Engineer: Which surface does this 88-residue minibinder cover on its target, a DUF2129 domain-containing protein?

Target sequence: MSLVFKDESNEKMTPRTQIIVWLNQISDQYKLRRFGNIIYFSRKNKYVILYVSSQYAAKTIAELRSKSYVQSVETSKTDELDFSAEHEEKMMRELKEEAEKLREENEDLRV

Starting binder: SEEDLKLVIELIRELEKSYSPREAVKIALKILQEVLKDEDDEISNPEEILKMSSPHILEFILNILANLSPKTIERFIEKLIKKVKESQ

This is the structural model for those sequences.
């Protein structure tokens, strides 16, 4: 028996966040793979977007800021846009309505 | 600019009138991939992005757009407007 079951359940429920990691050289981007999933890679501007667990985001940001190959670390730009939160709420409401509609249709088709 | 990002959000809302919310952000993501071909940038593992929730896909798009040149943002908006007009 293992305590991992409880930890896995909590990790699956934990939301994820995007962080922007500015590099001195874009060739160092592979060093970021152990911190999270690389989802975007800009050679022109020398940054990477990492997708990390929100639970570990603050620790990851602090650790990355200590690395000699990292120029700076920023949080997601959506925190700077009021519309992002408002649009997210609209999208969540519409997804909820779509799920209710599909549930009603499935009820009609039940055996 | 902030005005451009607000316009992008409004255009995606217009797509949502003809598409599901998830399909609307997928359309926007495809257009982003098209304009990024002229940049030396890369979306790493697009299949992983498509596994994200629709709000997180939108967040991803906006984070990238915020750091693109005005000319590239204009190209993105033009393509998005065209898609909105085609959906009507």
């Amino acid at each position: 028996m293992s305590l991992v079951f409880k930890d896995e359940s909590n990790e699956k429920m934990t939301p994820r966040t995007q962080i922007i990691v500015w590099l001195n050289q874009i060739s160092d981007q592979y060093k970021l793979r152990r911190f999270g999933n690389i989802i975007y890679f800009s050679r022109k501007n020398k940054y990477v977007i990492l997708y990390v667990s929100s639970q570990y985001a603050a620790k990851t940001i602090a650790e990355l800021r200590s690395k000699s190959y990292v120029q700076s670390v920023e949080t997601s730009k959506t925190d700077e846009l009021d519309f992002s939160a408002e649009h997210e709420e609209k999208m969540m409401r519409e997804l909820k309505e779509e799920a209710e509609k599909l549930r009603e249709e499935n009820e009609d088709l039940r055996v | 600019s902030e005005e451009d990002l607000k316009l992008v959000i409004e255009l995606i809302r217009e797509l949502e009138k003809s598409y599901s919310p998830r399909e609307a952000v997928k359309i926007a993501l495809k257009i982003l991939q098209e304009v990024l071909k002229d940049e030396d940038d890369e979306i790493s593992n697009p299949e992983e992005i498509l596994k994200m929730s629709s709000p997180h896909i939108l967040e991803f798009i906006l984070n990238i757009l915020a750091n693109l040149s005005p000319k590239t943002i204009e190209r993105f908006i033009e393509k998005l407007i065209k898609k909105v007009k085609e959906s009507q």

Analyst: It covers the face and edge of a beta sheet, plus a neighbouring helical stretch. A short binder strand pairs with the target's edge around Phe41, the binder's fourth helix crosses the sheet, and its first helix meets target Leu81 and Phe83. Every structure and binding effect discussed here is computed rather than measured.

Engineer: How would you categorise E10L, P55E and I77V together: affinity-enhancing, reducing or neutral?

Analyst: Predicted to be enhancing, so this becomes the working design. Binder Glu10, in the first helix, has no steady partner, whereas leucine rests against target Glu88, Met91 and Met92. Binder Arg13 also gains a salt bridge to target Glu88, though binder Glu42 loses one to target Arg43. The new Glu55 only grazes the target and Val77 makes no lasting contact. Leucine covering the greasy methionines is the likeliest cause, but it is not isolated.

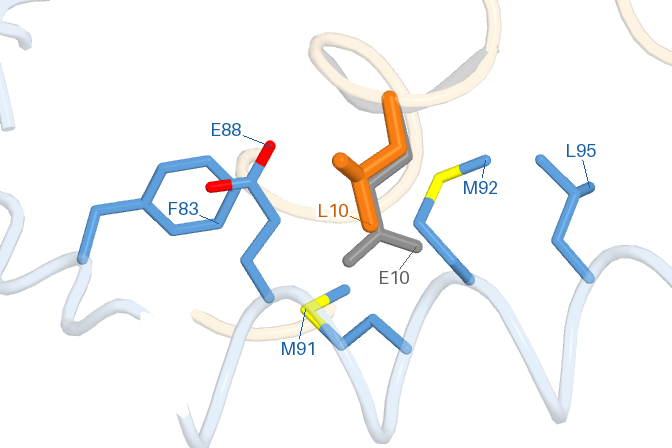
E10L near target Glu88, Met91 and Met92, with the old binder laid onto the new pose, the old side chain gray, the new one orange and target residues blue. Dashes in these pictures mark polar contacts in a single prediction; the description keeps to bonds found in a majority of the models.

Engineer: Does E42K with I64Q leave affinity intact?

Analyst: No, predicted affinity drops sharply, and both are discarded. In the working design, Glu42 pairs its backbone with target Phe41, and binder Ile64 leans on target Tyr40. The variant cannot be placed reliably, so its contacts are unknown. A positive charge near target Arg43, or a polar amide against the tyrosine ring, could be responsible.

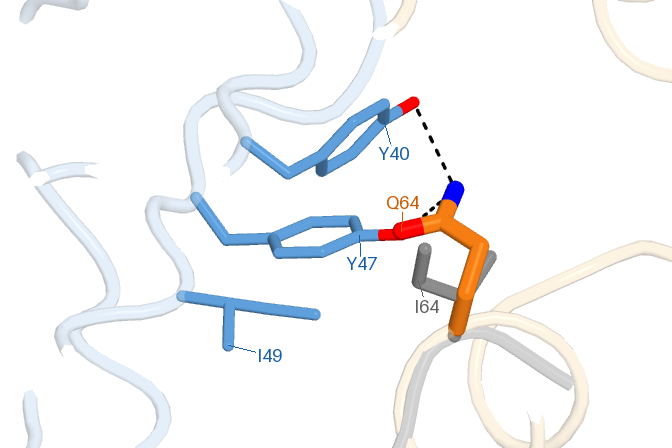
I64Q with target Tyr40, Tyr47 and Ile49.

Engineer: Can you tell me whether E3Q with R22E improves or worsens binding?

Analyst: Neither; the prediction is neutral, and the working design stands. Binder position 3 loses its hydrogen bond to target His87, and position 22 stops brushing target Asp7 and Glu8. Some first-helix packing shifts too. Neither original side chain appears essential.

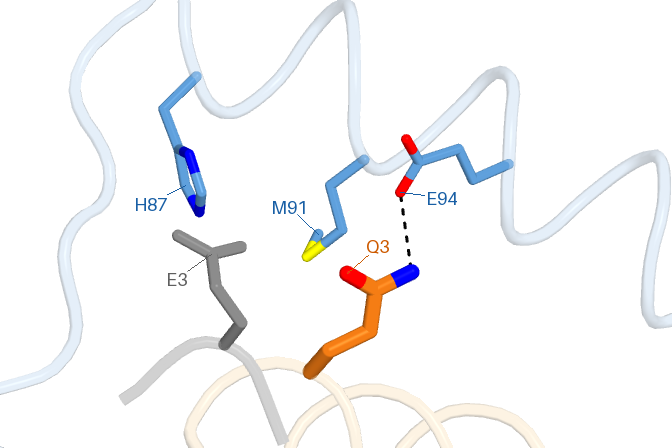
E3Q with target His87, Met91 and Glu94.

Engineer: Label the E16K variant as a gain, a loss or neutral for binding.

Analyst: Neutral as modelled, and not adopted. Neither glutamate nor lysine at this first-helix position holds on to the target, which probably explains why reversing the charge matters so little.

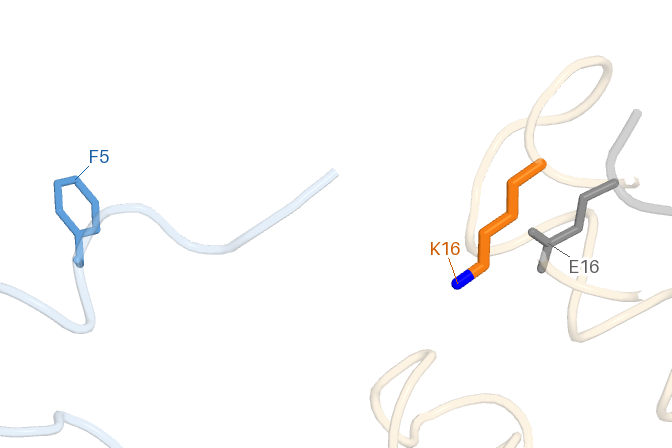
E16K with target Phe5.

Engineer: Should the combination of R13F, E16D and L62F be avoided?

Analyst: Yes, predicted binding drops, so it is set aside. Binder position 13 trades its salt bridge with target Glu88 for packing against Met92, and other first-helix contacts with target Leu81, His87 and Met92 disappear. Binder Asp16 has no steady partner, while Phe62 meets target Thr78 as leucine does. Losing the charge pair may loosen the helix, though the blame could be shared.

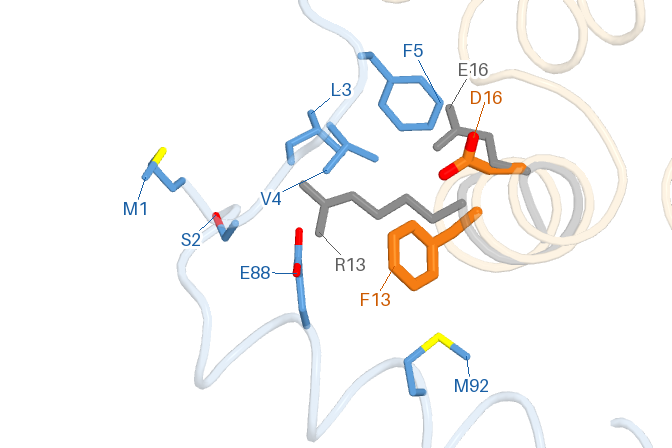
R13F and E16D with target Phe5, Glu88 and Met92.

Engineer: Which category fits E55Q: enhancing, reducing or neutral?

Analyst: Neutral for computed affinity, so binder Glu55 stays. Glutamine here in the fourth helix settles against target Val4, which glutamate only skims, and the binder strand adds a hydrogen bond and a salt bridge to target Arg43. Extra contacts do not always amount to an advantage.

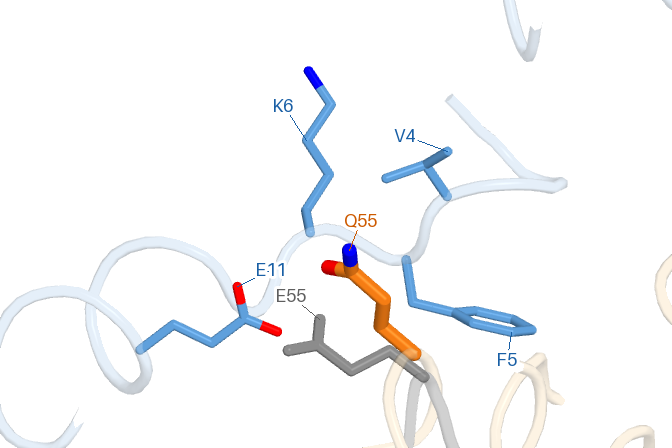
E55Q with target Val4 and Phe5.

Engineer: Does affinity hold with D40E, E59V and F60L?

Analyst: No, it is predicted to fall, and none is kept. Binder Asp40 has a backbone hydrogen bond and a salt bridge with target Arg43, which the longer glutamate hardly touches. Binder Val59 cannot reproduce glutamate's hydrogen bond to target Ser76. Binder Leu60 still meets target Ile39 and Ile49 but lacks phenylalanine's contact with Tyr40. Any of these losses could matter.

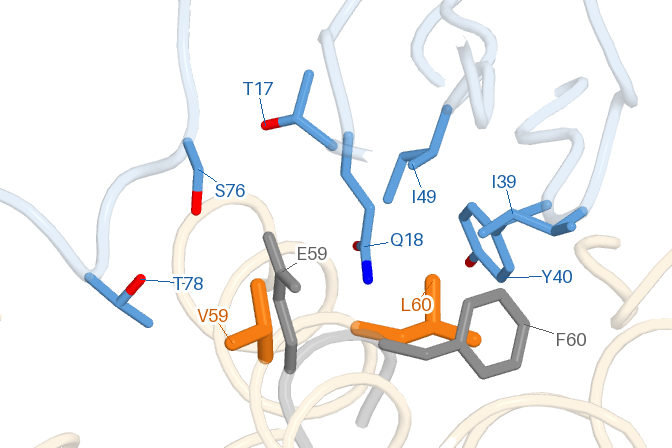
F60L and E59V with target Gln18, Ile39, Tyr40 and Ser76.

Engineer: Do L36F, D41K and I49L together improve or worsen binding?

Analyst: They worsen predicted binding greatly and are dropped. Binder Asp41 hydrogen-bonds to target Tyr40 and Ser42, whereas lysine finds no stable partner, and the adjacent backbone pairing with target Phe41 is lost. Binder positions 36 and 49 retain their respective partners, target Tyr40 and Ile39. Suspicion therefore falls on lysine, whose long, positive side chain cannot accept hydrogen bonds as aspartate does, although it is not tested alone.

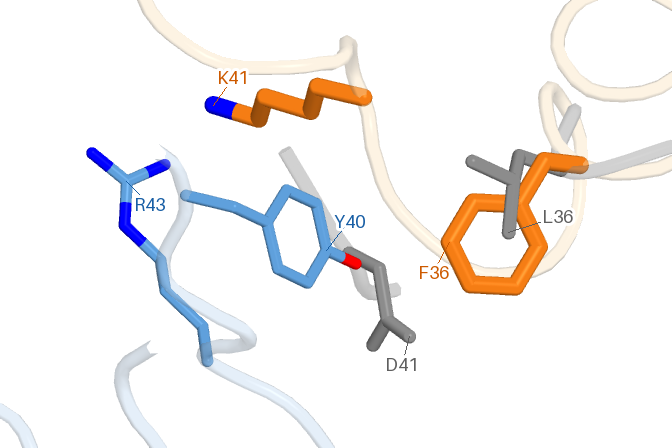
D41K and L36F with target Tyr40 and Arg43, the old binder laid onto the new pose.

Engineer: Is L10I a gain, a loss or neutral?

Analyst: Neutral in the prediction, so leucine remains. Isoleucine gives up contact with target Glu88 but still reaches Met91 and Met92. That patch seems to accept either hydrophobic shape.

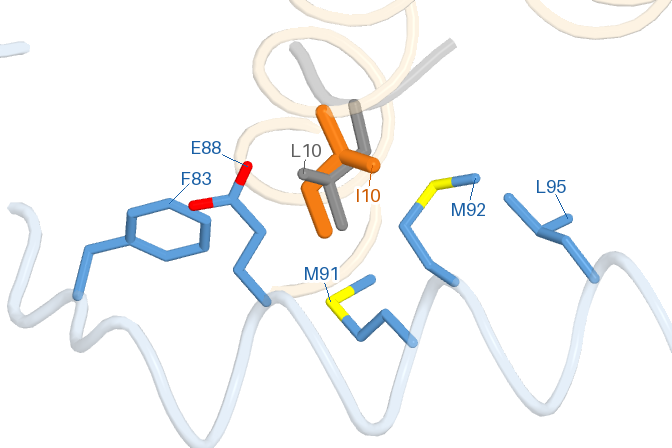
L10I with target Glu88, Met91 and Met92.

Engineer: Should I avoid S44M with N63L?

Analyst: Not necessarily; the pair is computed to be neutral, though it is not carried forward. In the binder loop, Met44 keeps serine's backbone bond to target Ile39 and extends its packing to Tyr40 and Phe41. Binder Leu63 gives up asparagine's hydrogen bonds to target Gln18, Ser76 and Lys77, while adding packing against target Gln18 and Ile49. Nonpolar contact may be compensating for the lost bonds.

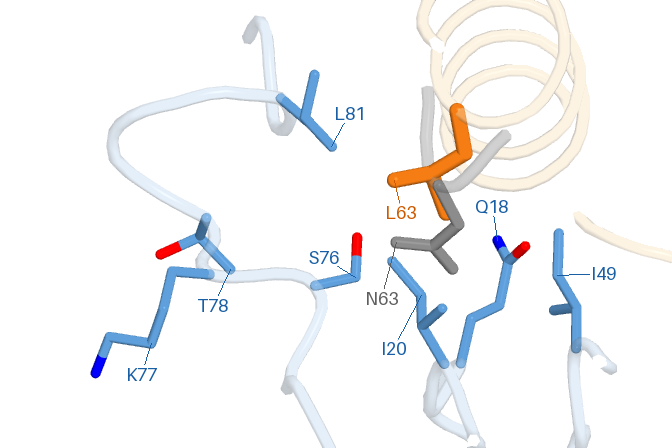
N63L with target Gln18, Ile20, Ile49 and Ser76.

Engineer: Categorise K6Q by its effect on affinity.

Analyst: Predicted to be neutral, leaving the working design unchanged. Binder Lys6 hydrogen-bonds to target His87 and the Asp82 backbone, and lies against Phe83, His87 and Met91. Glutamine preserves the backbone bond and the packing with His87 and Met91, which apparently suffices.

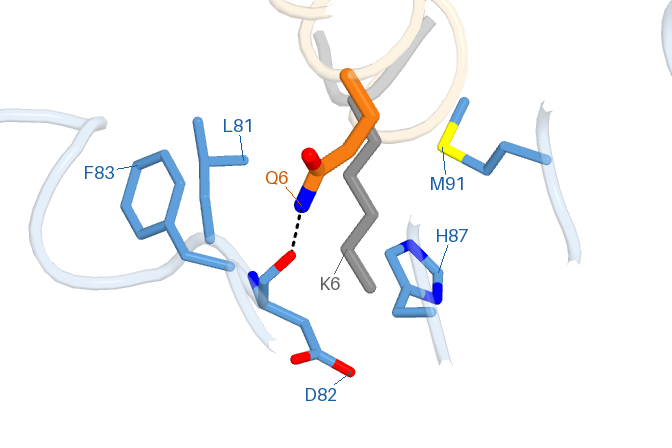
K6Q with target Asp82, His87 and Met91.

Engineer: Is affinity preserved with D41N, S44H and F60Y?

Analyst: Yes, modelled affinity is intact, but the changes are not adopted. Binder Asn41 touches target Ser42 and Arg43 without aspartate's hydrogen bonds, and binder His44 only skims the strand that serine bonds to. Binder Tyr60 keeps ring contact with target Ile39 and Tyr40 and adds a hydrogen bond to the Ile39 backbone, perhaps offsetting those losses. So the aspartate is replaceable, at least in this company.

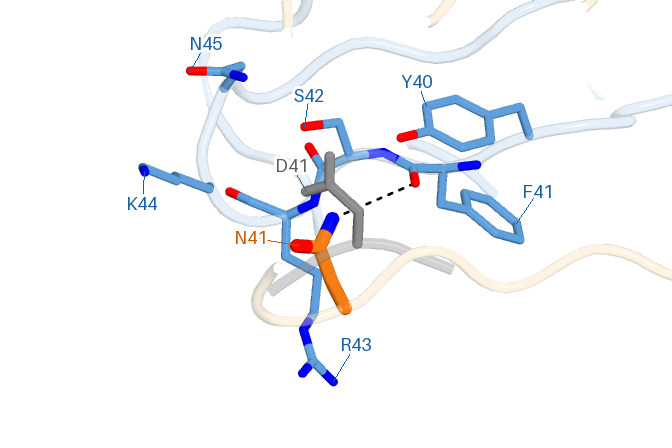
D41N with target Tyr40, Ser42 and Arg43.

Engineer: Does S44L help or hurt binding?

Analyst: Neither, by the prediction, so it is passed over. Leucine retains serine's contacts with target Ile38 and Ile39, including the backbone bond, and also reaches Phe41. Touching that ring is apparently not enough for a gain.

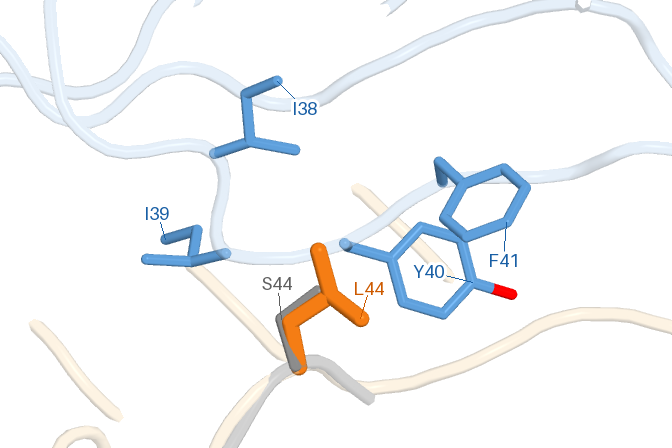
S44L with target Ile38, Ile39 and Phe41.

Engineer: What label does K6Y get: gain, loss or neutral?

Analyst: A predicted gain, and it joins the working design. Like lysine, tyrosine bonds to the target's Asp82 backbone and lies against His87 and Met91. It picks up target Leu81 while giving up Phe83 and the hydrogen bond to His87. Elsewhere, binder Glu42 regains its salt bridge to target Arg43. Since glutamine is neutral here, the broad ring plausibly fills this site better than a slender, flexible chain.

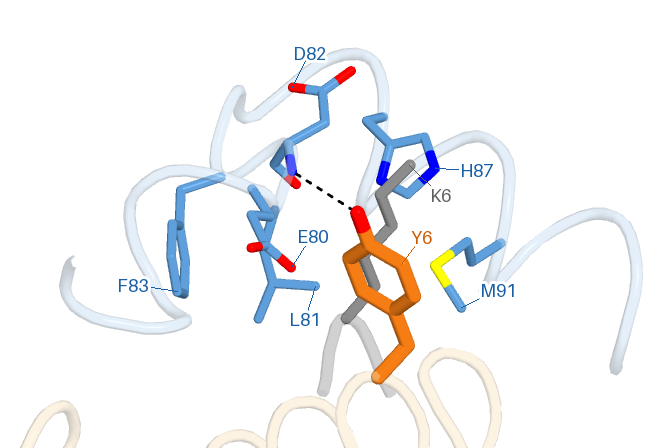
K6Y with target Leu81, Asp82, His87 and Met91.

Engineer: Is N67L a change to avoid?

Analyst: Not necessarily; expected binding is about the same, and asparagine stays. Both side chains at this fourth-helix position rest on target Trp22 and Tyr47. Leucine adds target Ile20, but binder Asn63 loses its packing with target Ile20 and Lys77, so contact may simply be redistributed.

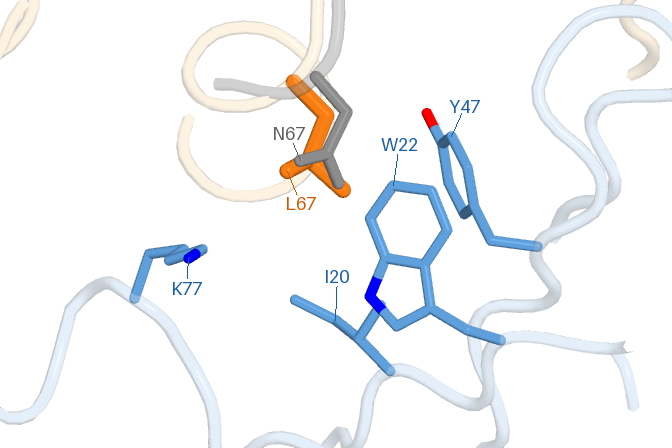
N67L with target Ile20, Trp22 and Tyr47.

Engineer: How do you categorise Y6K, L10E and E55P together?

Analyst: Strongly affinity-reducing in the prediction, so the working design stands. Binder Lys6 retains only the bond to target Asp82, and binder Glu10 loses leucine's hold on target Met91, Met92 and Leu95. Binder position 55 has no steady contact either way. These reversions leave just I77V from the earlier changes, which suggests that it cannot sustain the improvement and points to first-helix packing.

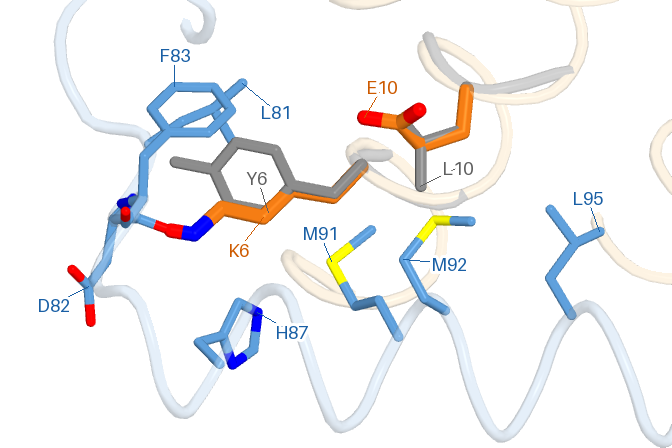
Y6K and L10E with target Leu81, Asp82, Met91 and Met92, the old binder laid onto the new pose.

Engineer: Does S44V with S53P leave affinity where it is?

Analyst: No, predicted affinity actually increases, and both enter the working design. Binder Val44 keeps serine's backbone bond to target Ile39 and adds packing with Phe41. Binder Pro53 just brushes target Tyr51, where serine has no steady contact. Leucine at binder position 44 has the same partners without benefit, so those contacts do not explain the gain. Valine's preference for an extended backbone or proline's rigidity might steady these loops, but their effects cannot be separated.

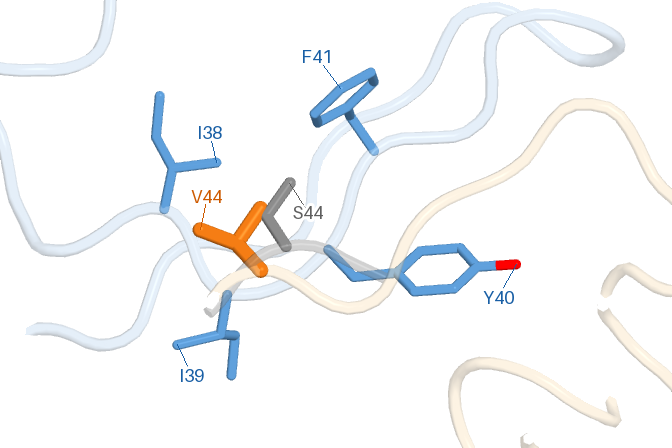
S44V with target Ile38, Ile39 and Phe41.

Engineer: Can you say whether I9V, R13K and H56D improve or worsen binding?

Analyst: Neither; they look neutral as computed and are not retained. Binder Val9 still meets target Phe83, and binder Lys13 preserves the salt bridge to target Glu88. Binder Asp56 loses histidine's contact with target Arg16 but maintains the hydrogen bonds to Gln18 and Tyr51. Each replacement seems to do much the same job.

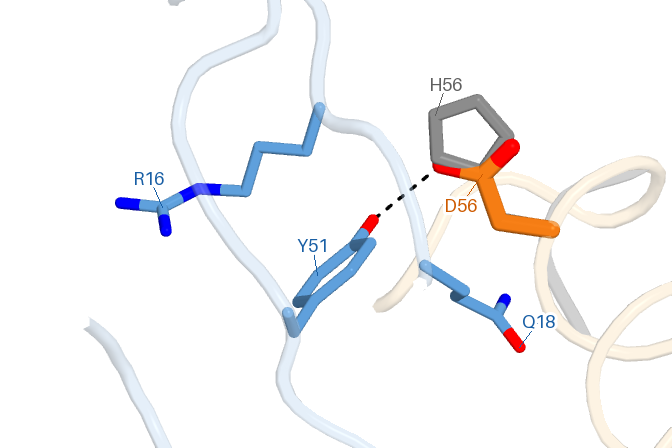
H56D with target Arg16, Gln18 and Tyr51.

Engineer: Which design is best overall?

Analyst: The one carrying K6Y, E10L, S44V, S53P, P55E and I77V. It is predicted to bind far better than the start, with a confidently modelled interface.

Final binder: SEEDLYLVILLIRELEKSYSPREAVKIALKILQEVLKDEDDEIVNPEEILKMPSEHILEFILNILANLSPKTIERFVEKLIKKVKESQ

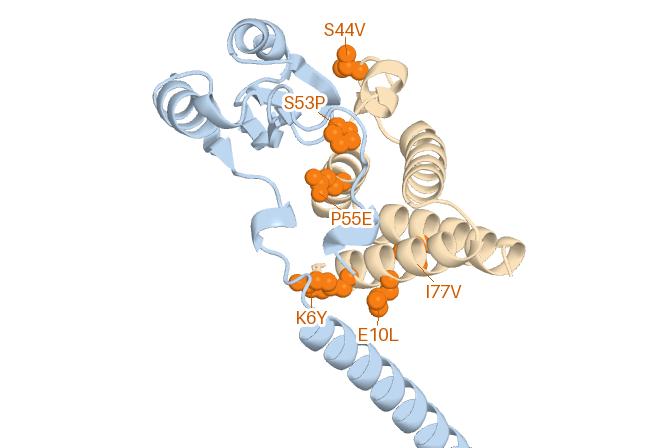
The whole final complex, with the target pale blue, the binder pale orange and side chains that differ from the start as orange spheres.

Engineer: What does this target want from a binder?

Analyst: On the binder's first helix, the predictions favor tyrosine at position 6 against target Leu81, His87 and Met91, leucine or isoleucine at 10 beside the target's methionines, and arginine or lysine at 13 opposite target Glu88.

Along the sheet edge, they favor backbone pairing with target Ile39, Phe41 and Arg43, supported by binder Asp40 and a short polar residue at 41. Binder position 44 tolerates variety, and does best as valine accompanied by Pro53. Across the sheet face, they favor keeping an aromatic ring at binder position 60 and a hydrophobic side chain at 64, both against target Tyr40, with binder Glu59 bonding to target Ser76.

They disfavor combinations that put lysine on the binder's short strand, strip its first helix of packing or its salt bridge, or weaken its cover over target Tyr40. Those warnings come from grouped changes, so each individual cause remains an inference.